The starting design was a 123-residue nanobody directed at a DsbD N-terminal domain-containing thiol:disulfide interchange protein from Deinococcus.

Target sequence: MIPSALLLTLALGAPTLDVRVSAQPGTTFSALAPSTVTVNVGGRDHVRPLRGVPDPSTPDAYTRLLPARLTLPAGTRGPATVRLRLFLCDKARGLCTVQEQTRRVLLTPGRALVVAFNAAPQGWQP

Starting nanobody sequence: QVKLEESGGGSVQAGGSLRLSCAASGHISSLALMGWFRQVPGKEREGVARISTRNDKTWYADSVRDRFTISQDNAKNTVYLQMNSLKLEDTAIYYCTLLMVDVSSGSGLIQVWGQGTQVTVSS

Predicted structure:
């Protein structure tokens, strides 16, 4: 016999984030170290390395990053930040940099969110 | 920490050849991408050639393909740029660069630049 309270507790859903990164033409991502996505909620970080599609013409680089799906603990809710740390390169110039982007989202148990980012080379700094 | 030292620059007549060297010293991770950029004063830096120290894969800018060859000596942490059939438009400051994993953090990337060496091609 399963008590009703136990069934209700197990029904609390895990929020999921589908993090997608698009890029301007001429952008690659370094494969020498992982770019990452970090979701902070309730003061806790949930970190996931981003995977990519190898660029056959550029050593140790990806042509694009694959979507990352993060499933957070069941019952997780409230304001969250989604922070990318990207190792991106301008393919034509061969210059690489670290770029950070942040989005704020509201997590709801059992809900899935798509969070989209656009990576583009900015002015390169020394 | 990591230092890059370029050598081999100088003046040469059009059609001539030069060989640049870049030696890396200091603590260098086993994963590195080394290469050359050039800059004409008043213009943005442009990539010339790159080589992966891990697997010897190379990349060349279209403007230098078939004339320039990048190579490496992993035992000396040194890369070479053989520049043949030099043209007036190859005149620039040539910078060696290294991109590597930051061994202290294990997750970061470090890009290091040399001081530059002048290449001048005259008619």
């Amino acid at each position: 016999m399963i008590p009703s309270a136990l069934l209700l507790t197990l029904a609390l859903g895990a929020p999921t984030l589908d993090v997608r990164v698009s890029a301007q033409p001429g952008t690659t991502f370094s494969a020498l170290a992982p770019s990452t996505v970090t979701v902070n909620v309730g003061g806790r970080d949930h970190v996931r390395p981003l995977r990519g599609v190898p660029d056959p013409s550029t050593p140790d680089a990806y042509t694009r990053l694959l979507p990352a799906r993060l499933t957070l603990p069941a019952g997780t809710r409230g304001p969250a930040t989604v922070r990318l740390r990207l190792f991106l390169c301008d393919k034509a110039r061969g210059l690489c940099t670290v770029q950070e982007q942040t989005r704020r989202v509201l997590l709801t148990p059992g809900r899935a969110l798509v969070v989209a980012f656009n990576a583009a080379p900015q002015g390169w700094q020394p | 920490q990591v230092k890059l030292e370029e050598s081999g620059g100088g003046s040469v007549q059009a059609g001539g050849s030069l060989r640049l060297s870049c030696a890396a010293s200091g603590h260098i991770s086993s994963l590195a991408l080394m290469g050359w950029f050039r800059q004409v004063p008043g213009k943005e830096r442009e990539g010339v050639a790159r080589i992966s120290t891990r697997n010897d894969k190379t990349w060349y800018a279209d403007s230098v393909r078939d004339r320039f060859t990048i190579s490496q000596d992993n035992a000396k942490n040194t890369v070479y740029l053989q520049m043949n059939s030099l043209k007036l438009e190859d005149t620039a400051i040539y910078y060696c660069t290294l991109l590597m994993v930051d061994v202290s953090s294990g997750s970061g990337l470090i890009q290091v630049w040399g001081q530059g060496t002048q290449v001048t091609v005259s008619s």

Residues are numbered sequentially along each chain, without an antibody numbering scheme. The nanobody's CDR1 and CDR2 faced a target loop bearing Pro59 and Asp60, while CDR3 lay against target Leu32, Ala33, Phe87 and Cys96, and framework residues met target Arg93, Gly94 and Leu95. All structures, and every gain, loss or neutral effect described here, were computational estimates rather than measurements. Each step altered the best design so far, termed the reference.

The first step, p.Leu33Thr, replaced a CDR1 leucine that rested on target Pro59. The predicted binding outlook was positive, and the variant became the reference. Thr33 formed a hydrogen bond with target Asp60, and binder Arg50 came to lie against Pro59. A small hydroxyl-bearing side chain probably suited the neighbouring carboxylate better than a hydrocarbon did.

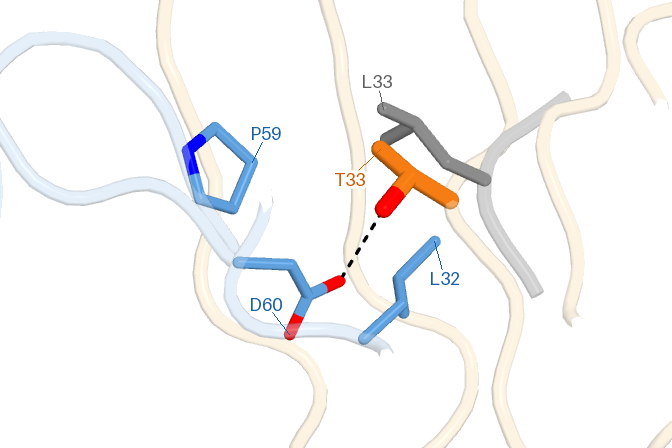
The p.Leu33Thr substitution near target Leu32, Pro59 and Asp60, with the old side chain gray, the new one orange and target residues blue. Here and below, any dashes link polar atoms that lie close in one sampled model; the text follows the consensus of the predictions, so the two can differ.

In CDR2, p.Lys57Ile removed a lysine that by then only grazed target Pro59. It was predicted to favor complex formation and was retained. Ile57 packed against the proline ring, a plausible partner for a branched nonpolar side chain. Binder Arg50 moved from Pro59 to target Gly94 and the Arg93 backbone, Phe37 gained target Leu95, and Trp59 lost target Ser57 and Thr58, so the benefit may not have been purely local.

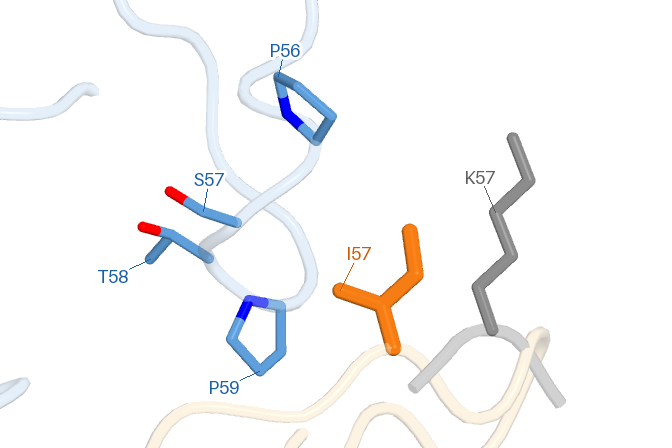
The p.Lys57Ile substitution beside target Pro56, Ser57, Thr58 and Pro59.

Next, p.Leu109Phe changed a CDR3 residue in contact with target Leu32, Ala33 and Phe87. It yielded a tighter predicted binder and was carried forward. Phe109 covered target Ser30, Phe87, Cys96, Thr97 and Val98, while binder Val101 gained target Phe87 and Ile57 gained target Thr58. The flat ring probably spanned this largely nonpolar strand surface more fully than leucine.

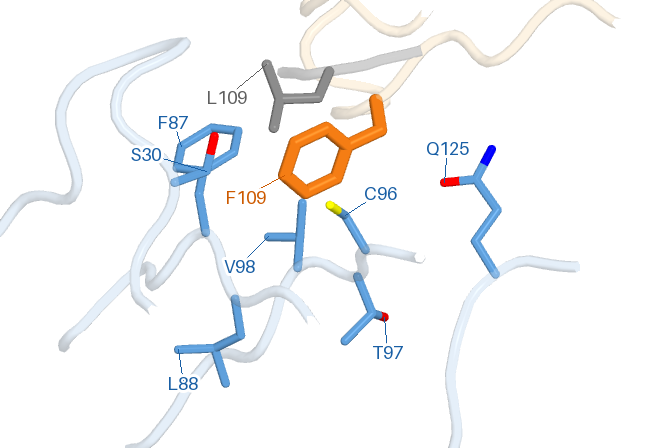
The p.Leu109Phe substitution with target Ser30, Phe87, Cys96, Thr97 and Val98.

The combination p.Arg50Trp/p.Ile57Val/p.Gly108Asn altered both CDR2 and CDR3. Arg50 now lay on target Gly94 and hydrogen-bonded to the Lys91 backbone, Ile57 covered target Pro56, Thr58 and Pro59, and Gly108 skirted target Arg85, Phe87 and Val98. The computed outlook was strongly negative, and the reference stood. The variant could not be placed reliably on the target. Losing the arginine's hydrogen bond may have contributed, but the three effects were inseparable.

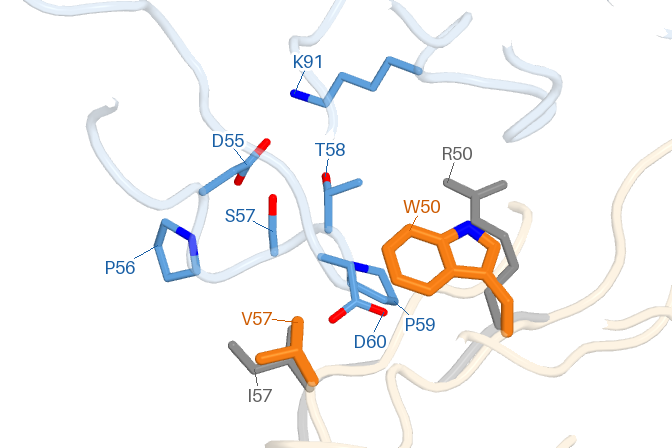
The p.Arg50Trp/p.Ile57Val substitutions, laid onto the earlier design's pose, near target Pro56, Thr58, Pro59 and Lys91.

With p.Ser52His, the change fell on a CDR2 serine that touched target Pro59 and hydrogen-bonded to Asp60. It was predicted to disfavor complex formation strongly and was discarded. No dependable binding geometry emerged. Although histidine can also donate a hydrogen bond, its ring was probably too large for a position so close to the target loop.

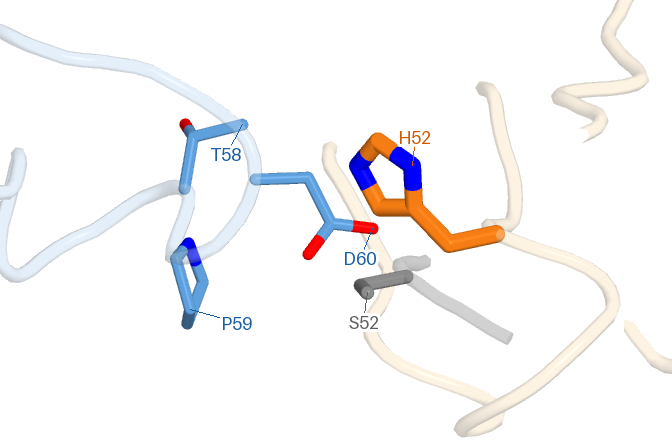
The p.Ser52His substitution beside target Thr58, Pro59 and Asp60.

The substitution p.Leu99Phe enlarged a CDR3 side chain seated against target Leu32 and Cys96. It gave a much looser predicted binder and was not kept. The arrangement of the complex became uncertain, suggesting that a rigid ring could not be accommodated where leucine had fitted, despite their shared hydrophobicity.

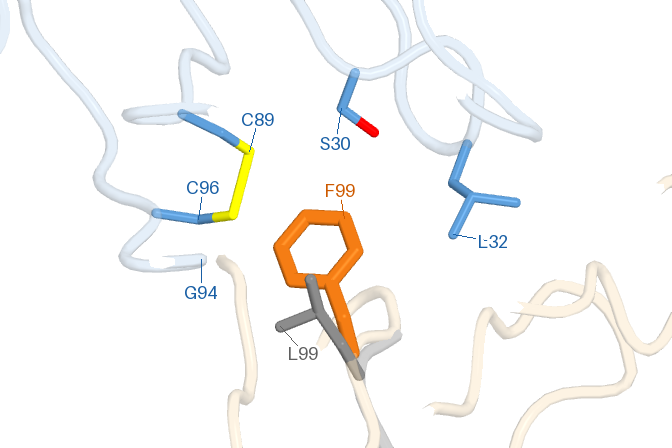
The p.Leu99Phe substitution among target Leu32, Cys89, Gly94 and Cys96.

In the following step, p.Arg50Tyr alone replaced the arginine that engaged target Gly94 and the Lys91 backbone. The predicted outlook was markedly negative, and arginine was retained. The model again offered no trustworthy placement. Tyrosine presumably could not reproduce the reach and flexibility with which arginine delivered a hydrogen-bond donor to the target's main chain.

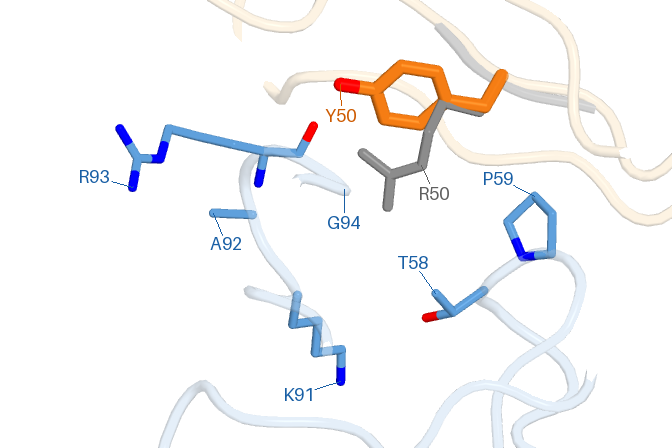
The p.Arg50Tyr substitution, laid onto the earlier design's pose, near target Lys91, Ala92, Arg93 and Gly94.

Then p.Phe109Trp enlarged the CDR3 ring lying across target Ser30, Phe87 and Cys96 to Val98. This was computed to disfavor the complex heavily and was dropped. With no well-defined complex to inspect, the reason remained tentative, but a patch that took phenylalanine better than leucine may have lacked room for an indole.

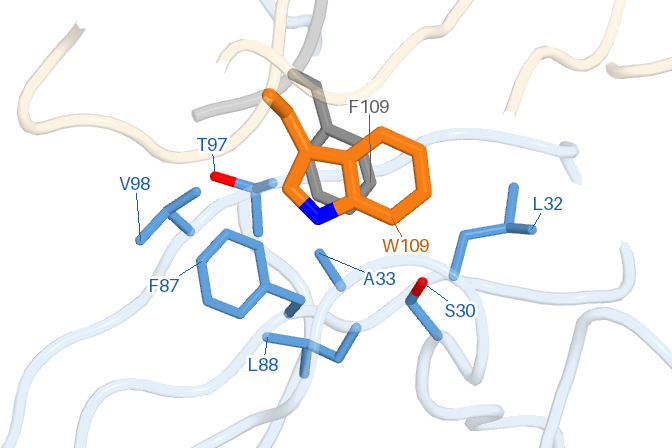
The p.Phe109Trp substitution with target Ser30, Leu32, Phe87, Thr97 and Val98.

The substitution p.Leu99Glu put a charge in place of the leucine touching target Leu32 and Cys96. The result was a far looser predicted binder, and the reference was unchanged. Glu99 kept only Cys96, while binder Phe37, Arg50 and Ser52 lost their contacts with target Arg93, Lys91 and Pro59, respectively. A carboxylate was probably costly to bury here. Together with the phenylalanine variant, this suggested that both size and nonpolar character mattered.

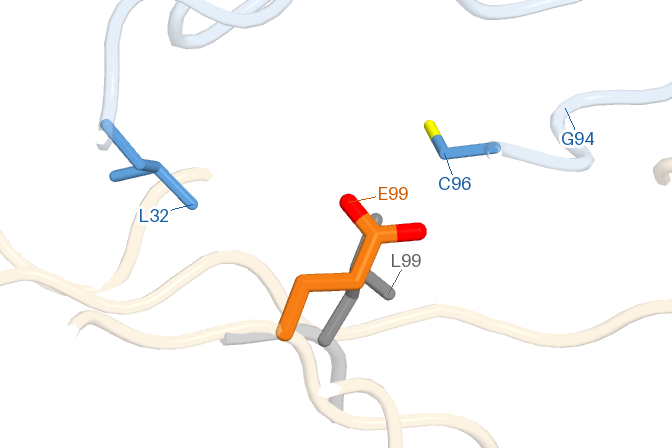
The p.Leu99Glu substitution near target Leu32, Gly94 and Cys96.

The step p.Thr33Met/p.Ile51Tyr/p.Val101Leu involved all three CDRs. Thr33 had hydrogen-bonded to target Asp60, Ile51 had brushed target Pro59, and Val101 had rested on target Leu32, Ala33 and Phe87. The modelled outlook was strongly negative, and none was adopted. Met33 lost the hydrogen bond and scarcely reached Pro59, Tyr51 made no stable contact, and Leu101 lost Phe87. New hydrogen bonds from binder Trp59 and Gln111 to the target backbone apparently did not offset these and other packing losses, though no single substitution could be blamed.

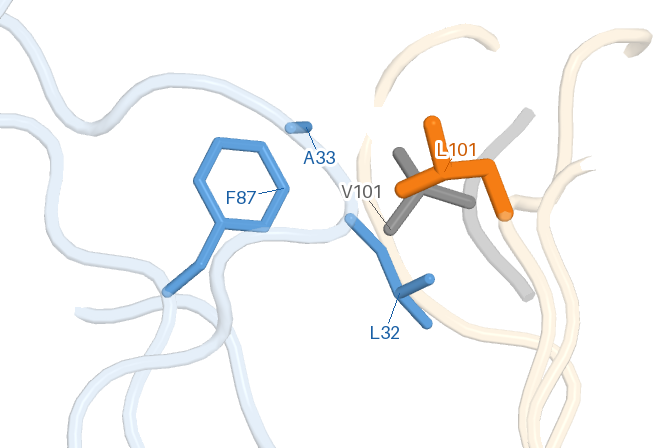
The p.Val101Leu substitution beside target Leu32, Ala33 and Phe87.

In p.Thr33Tyr/p.Gly106Trp/p.Phe109Val, the residues replaced were the threonine bonded to target Asp60, a CDR3 glycine whose backbone bonded to target Arg85, and the phenylalanine spanning the target strands. The set was predicted to disfavor complex formation severely and was rejected. No reliable orientation was found. Added bulk at binder positions 33 and 106 and reduced coverage at 109 were all plausible, unresolved causes.

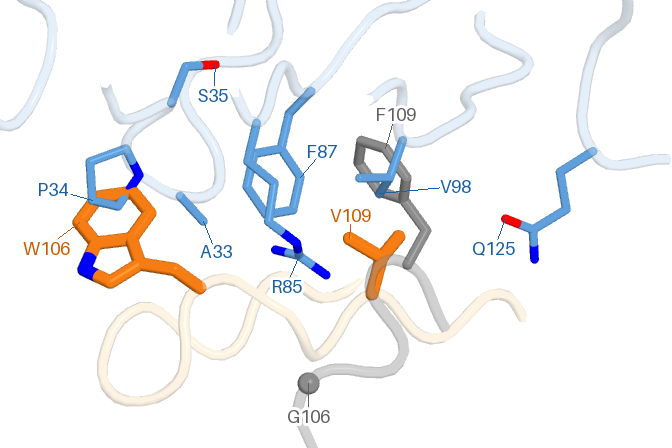
The p.Phe109Val/p.Gly106Trp substitutions, laid onto the earlier design's pose, near target Arg85, Phe87 and Val98.

Basic side chains were introduced by p.Leu31Lys/p.Gly108Lys/p.Gln111Arg. In CDR1, Leu31 had touched target Leu32; in CDR3, Gly108 had only skirted target Arg85, Phe87 and Val98, and Gln111 had grazed target Leu95, Gln125 and Pro126. This yielded a tighter predicted binder, which became the reference. Lys31 preserved the Leu32 contact, Lys108 remained marginal, and Arg111 hydrogen-bonded to the backbone of target Gly94. That bond offered a possible explanation, but its contribution was not isolated.

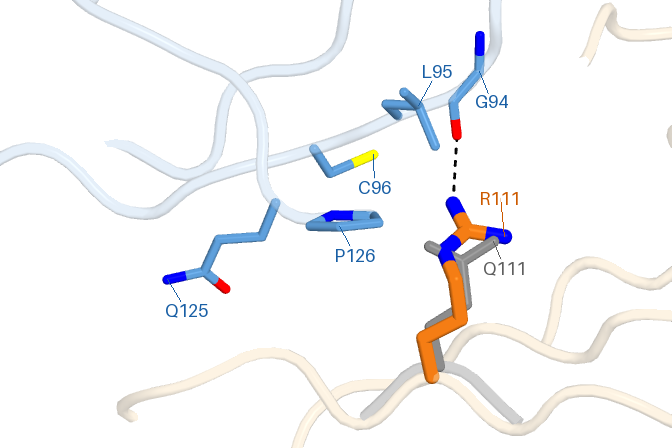
The p.Gln111Arg substitution with target Gly94, Leu95, Cys96, Gln125 and Pro126.

The substitution p.Ser107Ile concerned a CDR3 serine lying against target Arg85. Its predicted outlook was neutral, so serine stayed. Isoleucine touched the same arginine and gained no further partner, which suggested that extra nonpolar surface had little to bury there.

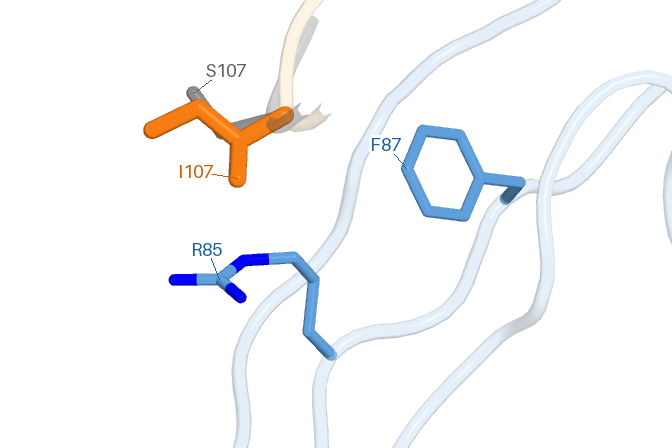
The p.Ser107Ile substitution near target Arg85 and Phe87.

Next, p.Ile57Leu exchanged the CDR2 residue covering target Pro56, Thr58 and Pro59 for its isomer. Complex formation was predicted to be essentially unaffected, and the reference was kept. Leu57 made the same contacts, although binder Lys31 lost target Leu32. This loop surface appeared to prefer an aliphatic residue to lysine, with little regard for where it branched.

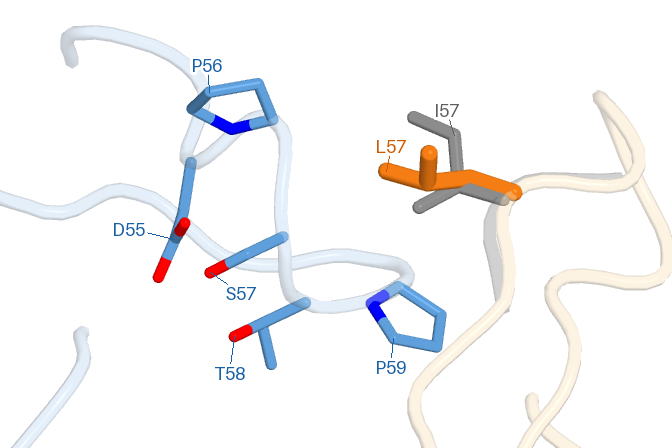
The p.Ile57Leu substitution beside target Pro56, Ser57, Thr58 and Pro59.

With p.Arg50Leu, an aliphatic residue replaced the arginine contacting target Gly94 and the Lys91 backbone. It produced a looser predicted binder and was set aside. Leu50 lay against target Pro59 instead. Binder Ser107 and Phe109 gained target Phe87 and Cys89, respectively, but Phe37 lost target Leu95 and Trp113 lost target Pro126. Leucine cannot supply the side-chain hydrogen bond, which probably explained the decline; its smaller size may explain why it fared less poorly than tyrosine.

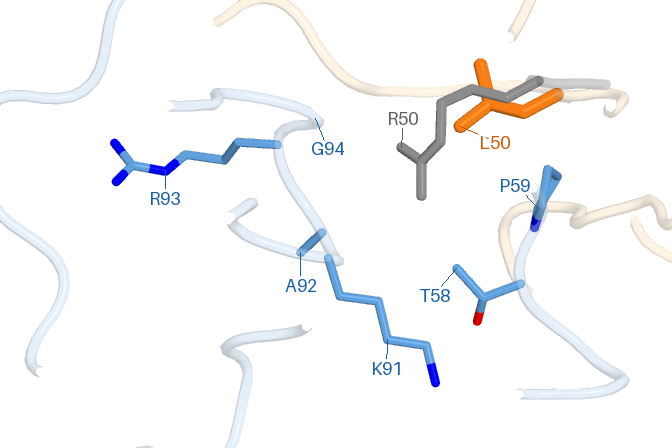
The p.Arg50Leu substitution near target Pro59, Lys91, Ala92 and Gly94.

The substitution p.Trp59Ile reduced a CDR2 side chain that bridged target Pro59 and Ala92. The computed outlook was strongly negative, and tryptophan was retained. Ile59 reached only the proline, while binder Arg50 lost target Gly94 and Ile57 lost target Pro56 and Thr58. The broad indole probably both spanned the two target loops and supported its own neighbours.

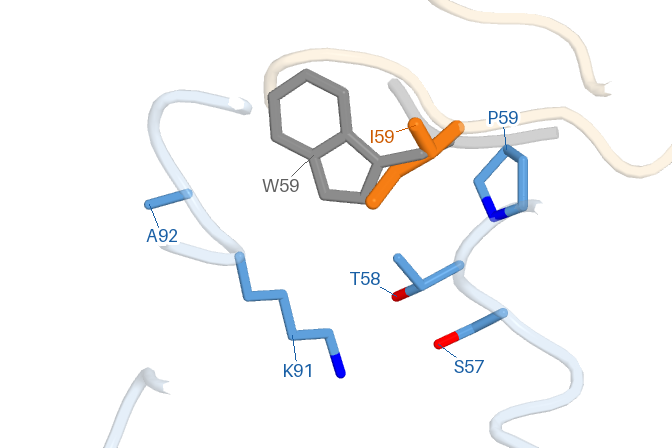
The p.Trp59Ile substitution with target Thr58, Pro59, Lys91 and Ala92.

In CDR2, p.Thr58Arg changed a residue only loosely in touch with target Ser57, Thr58 and Pro59. It was predicted to leave complex formation much as before and was not adopted. Binder Arg58 merely brushed target Ser57 and Pro59, consistent with a side chain directed largely away from the interface.

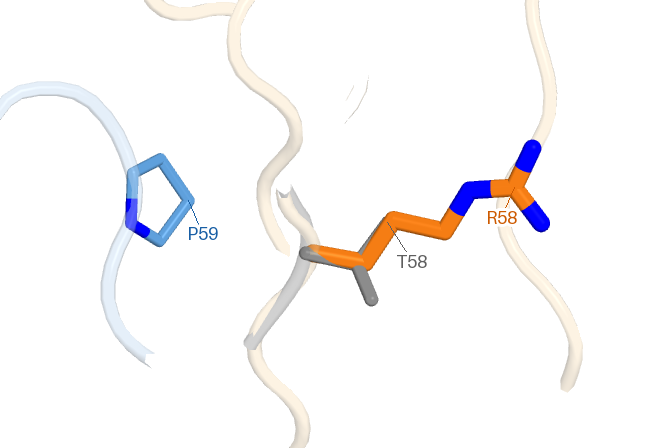
The p.Thr58Arg substitution near target Pro59.

The best design overall therefore carried p.Leu31Lys/p.Leu33Thr/p.Lys57Ile/p.Gly108Lys/p.Leu109Phe/p.Gln111Arg. It was predicted to bind far better than the starting nanobody, and its interface was modelled with confidence.

Final nanobody sequence: QVKLEESGGGSVQAGGSLRLSCAASGHISSKATMGWFRQVPGKEREGVARISTRNDITWYADSVRDRFTISQDNAKNTVYLQMNSLKLEDTAIYYCTLLMVDVSSGSKFIRVWGQGTQVTVSS

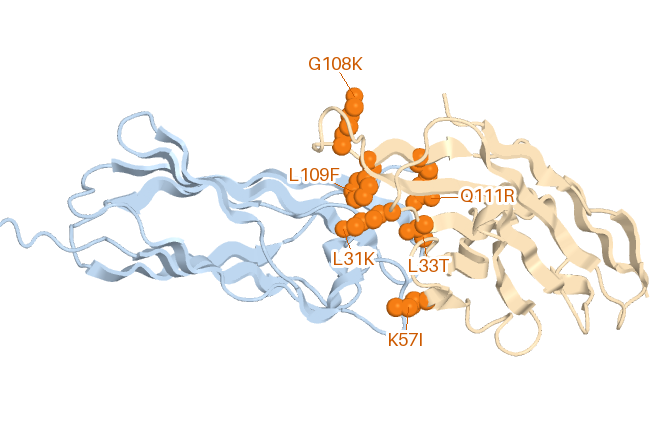
The whole final complex, with the target pale blue, the binder pale orange and side chains that differ from the start as orange spheres.

Taken together, the predictions favored a binder that engaged three neighbouring target surfaces. At the loop from Pro56 to Asp60, they favored small hydroxyl-bearing residues at binder positions 33 and 52 to bond with the aspartate, and isoleucine or leucine at 57 to cover the prolines. At target Lys91 to Gly94, they favored arginine at binder position 50 for a backbone hydrogen bond and tryptophan at 59 to bridge from target Pro59 to Ala92, with framework Phe37 alongside. Binder Arg111 also bonded to this stretch, although it was supported only as part of a combination. On the nonpolar patch around target Leu32, Phe87 and Cys96, the preferred design placed leucine at binder position 99, valine at 101 and phenylalanine at 109.

Binder positions 58 and 107 tolerated the substitutions tried, without predicted gain. The predictions argued against larger rings at binder positions 52, 99 and 109, an acidic residue at 99, tyrosine or leucine in place of Arg50, and shrinking Trp59 to isoleucine. In the models, this target favored closely fitted nonpolar side chains flanked by hydrogen bonds to its Asp60 and its exposed backbone.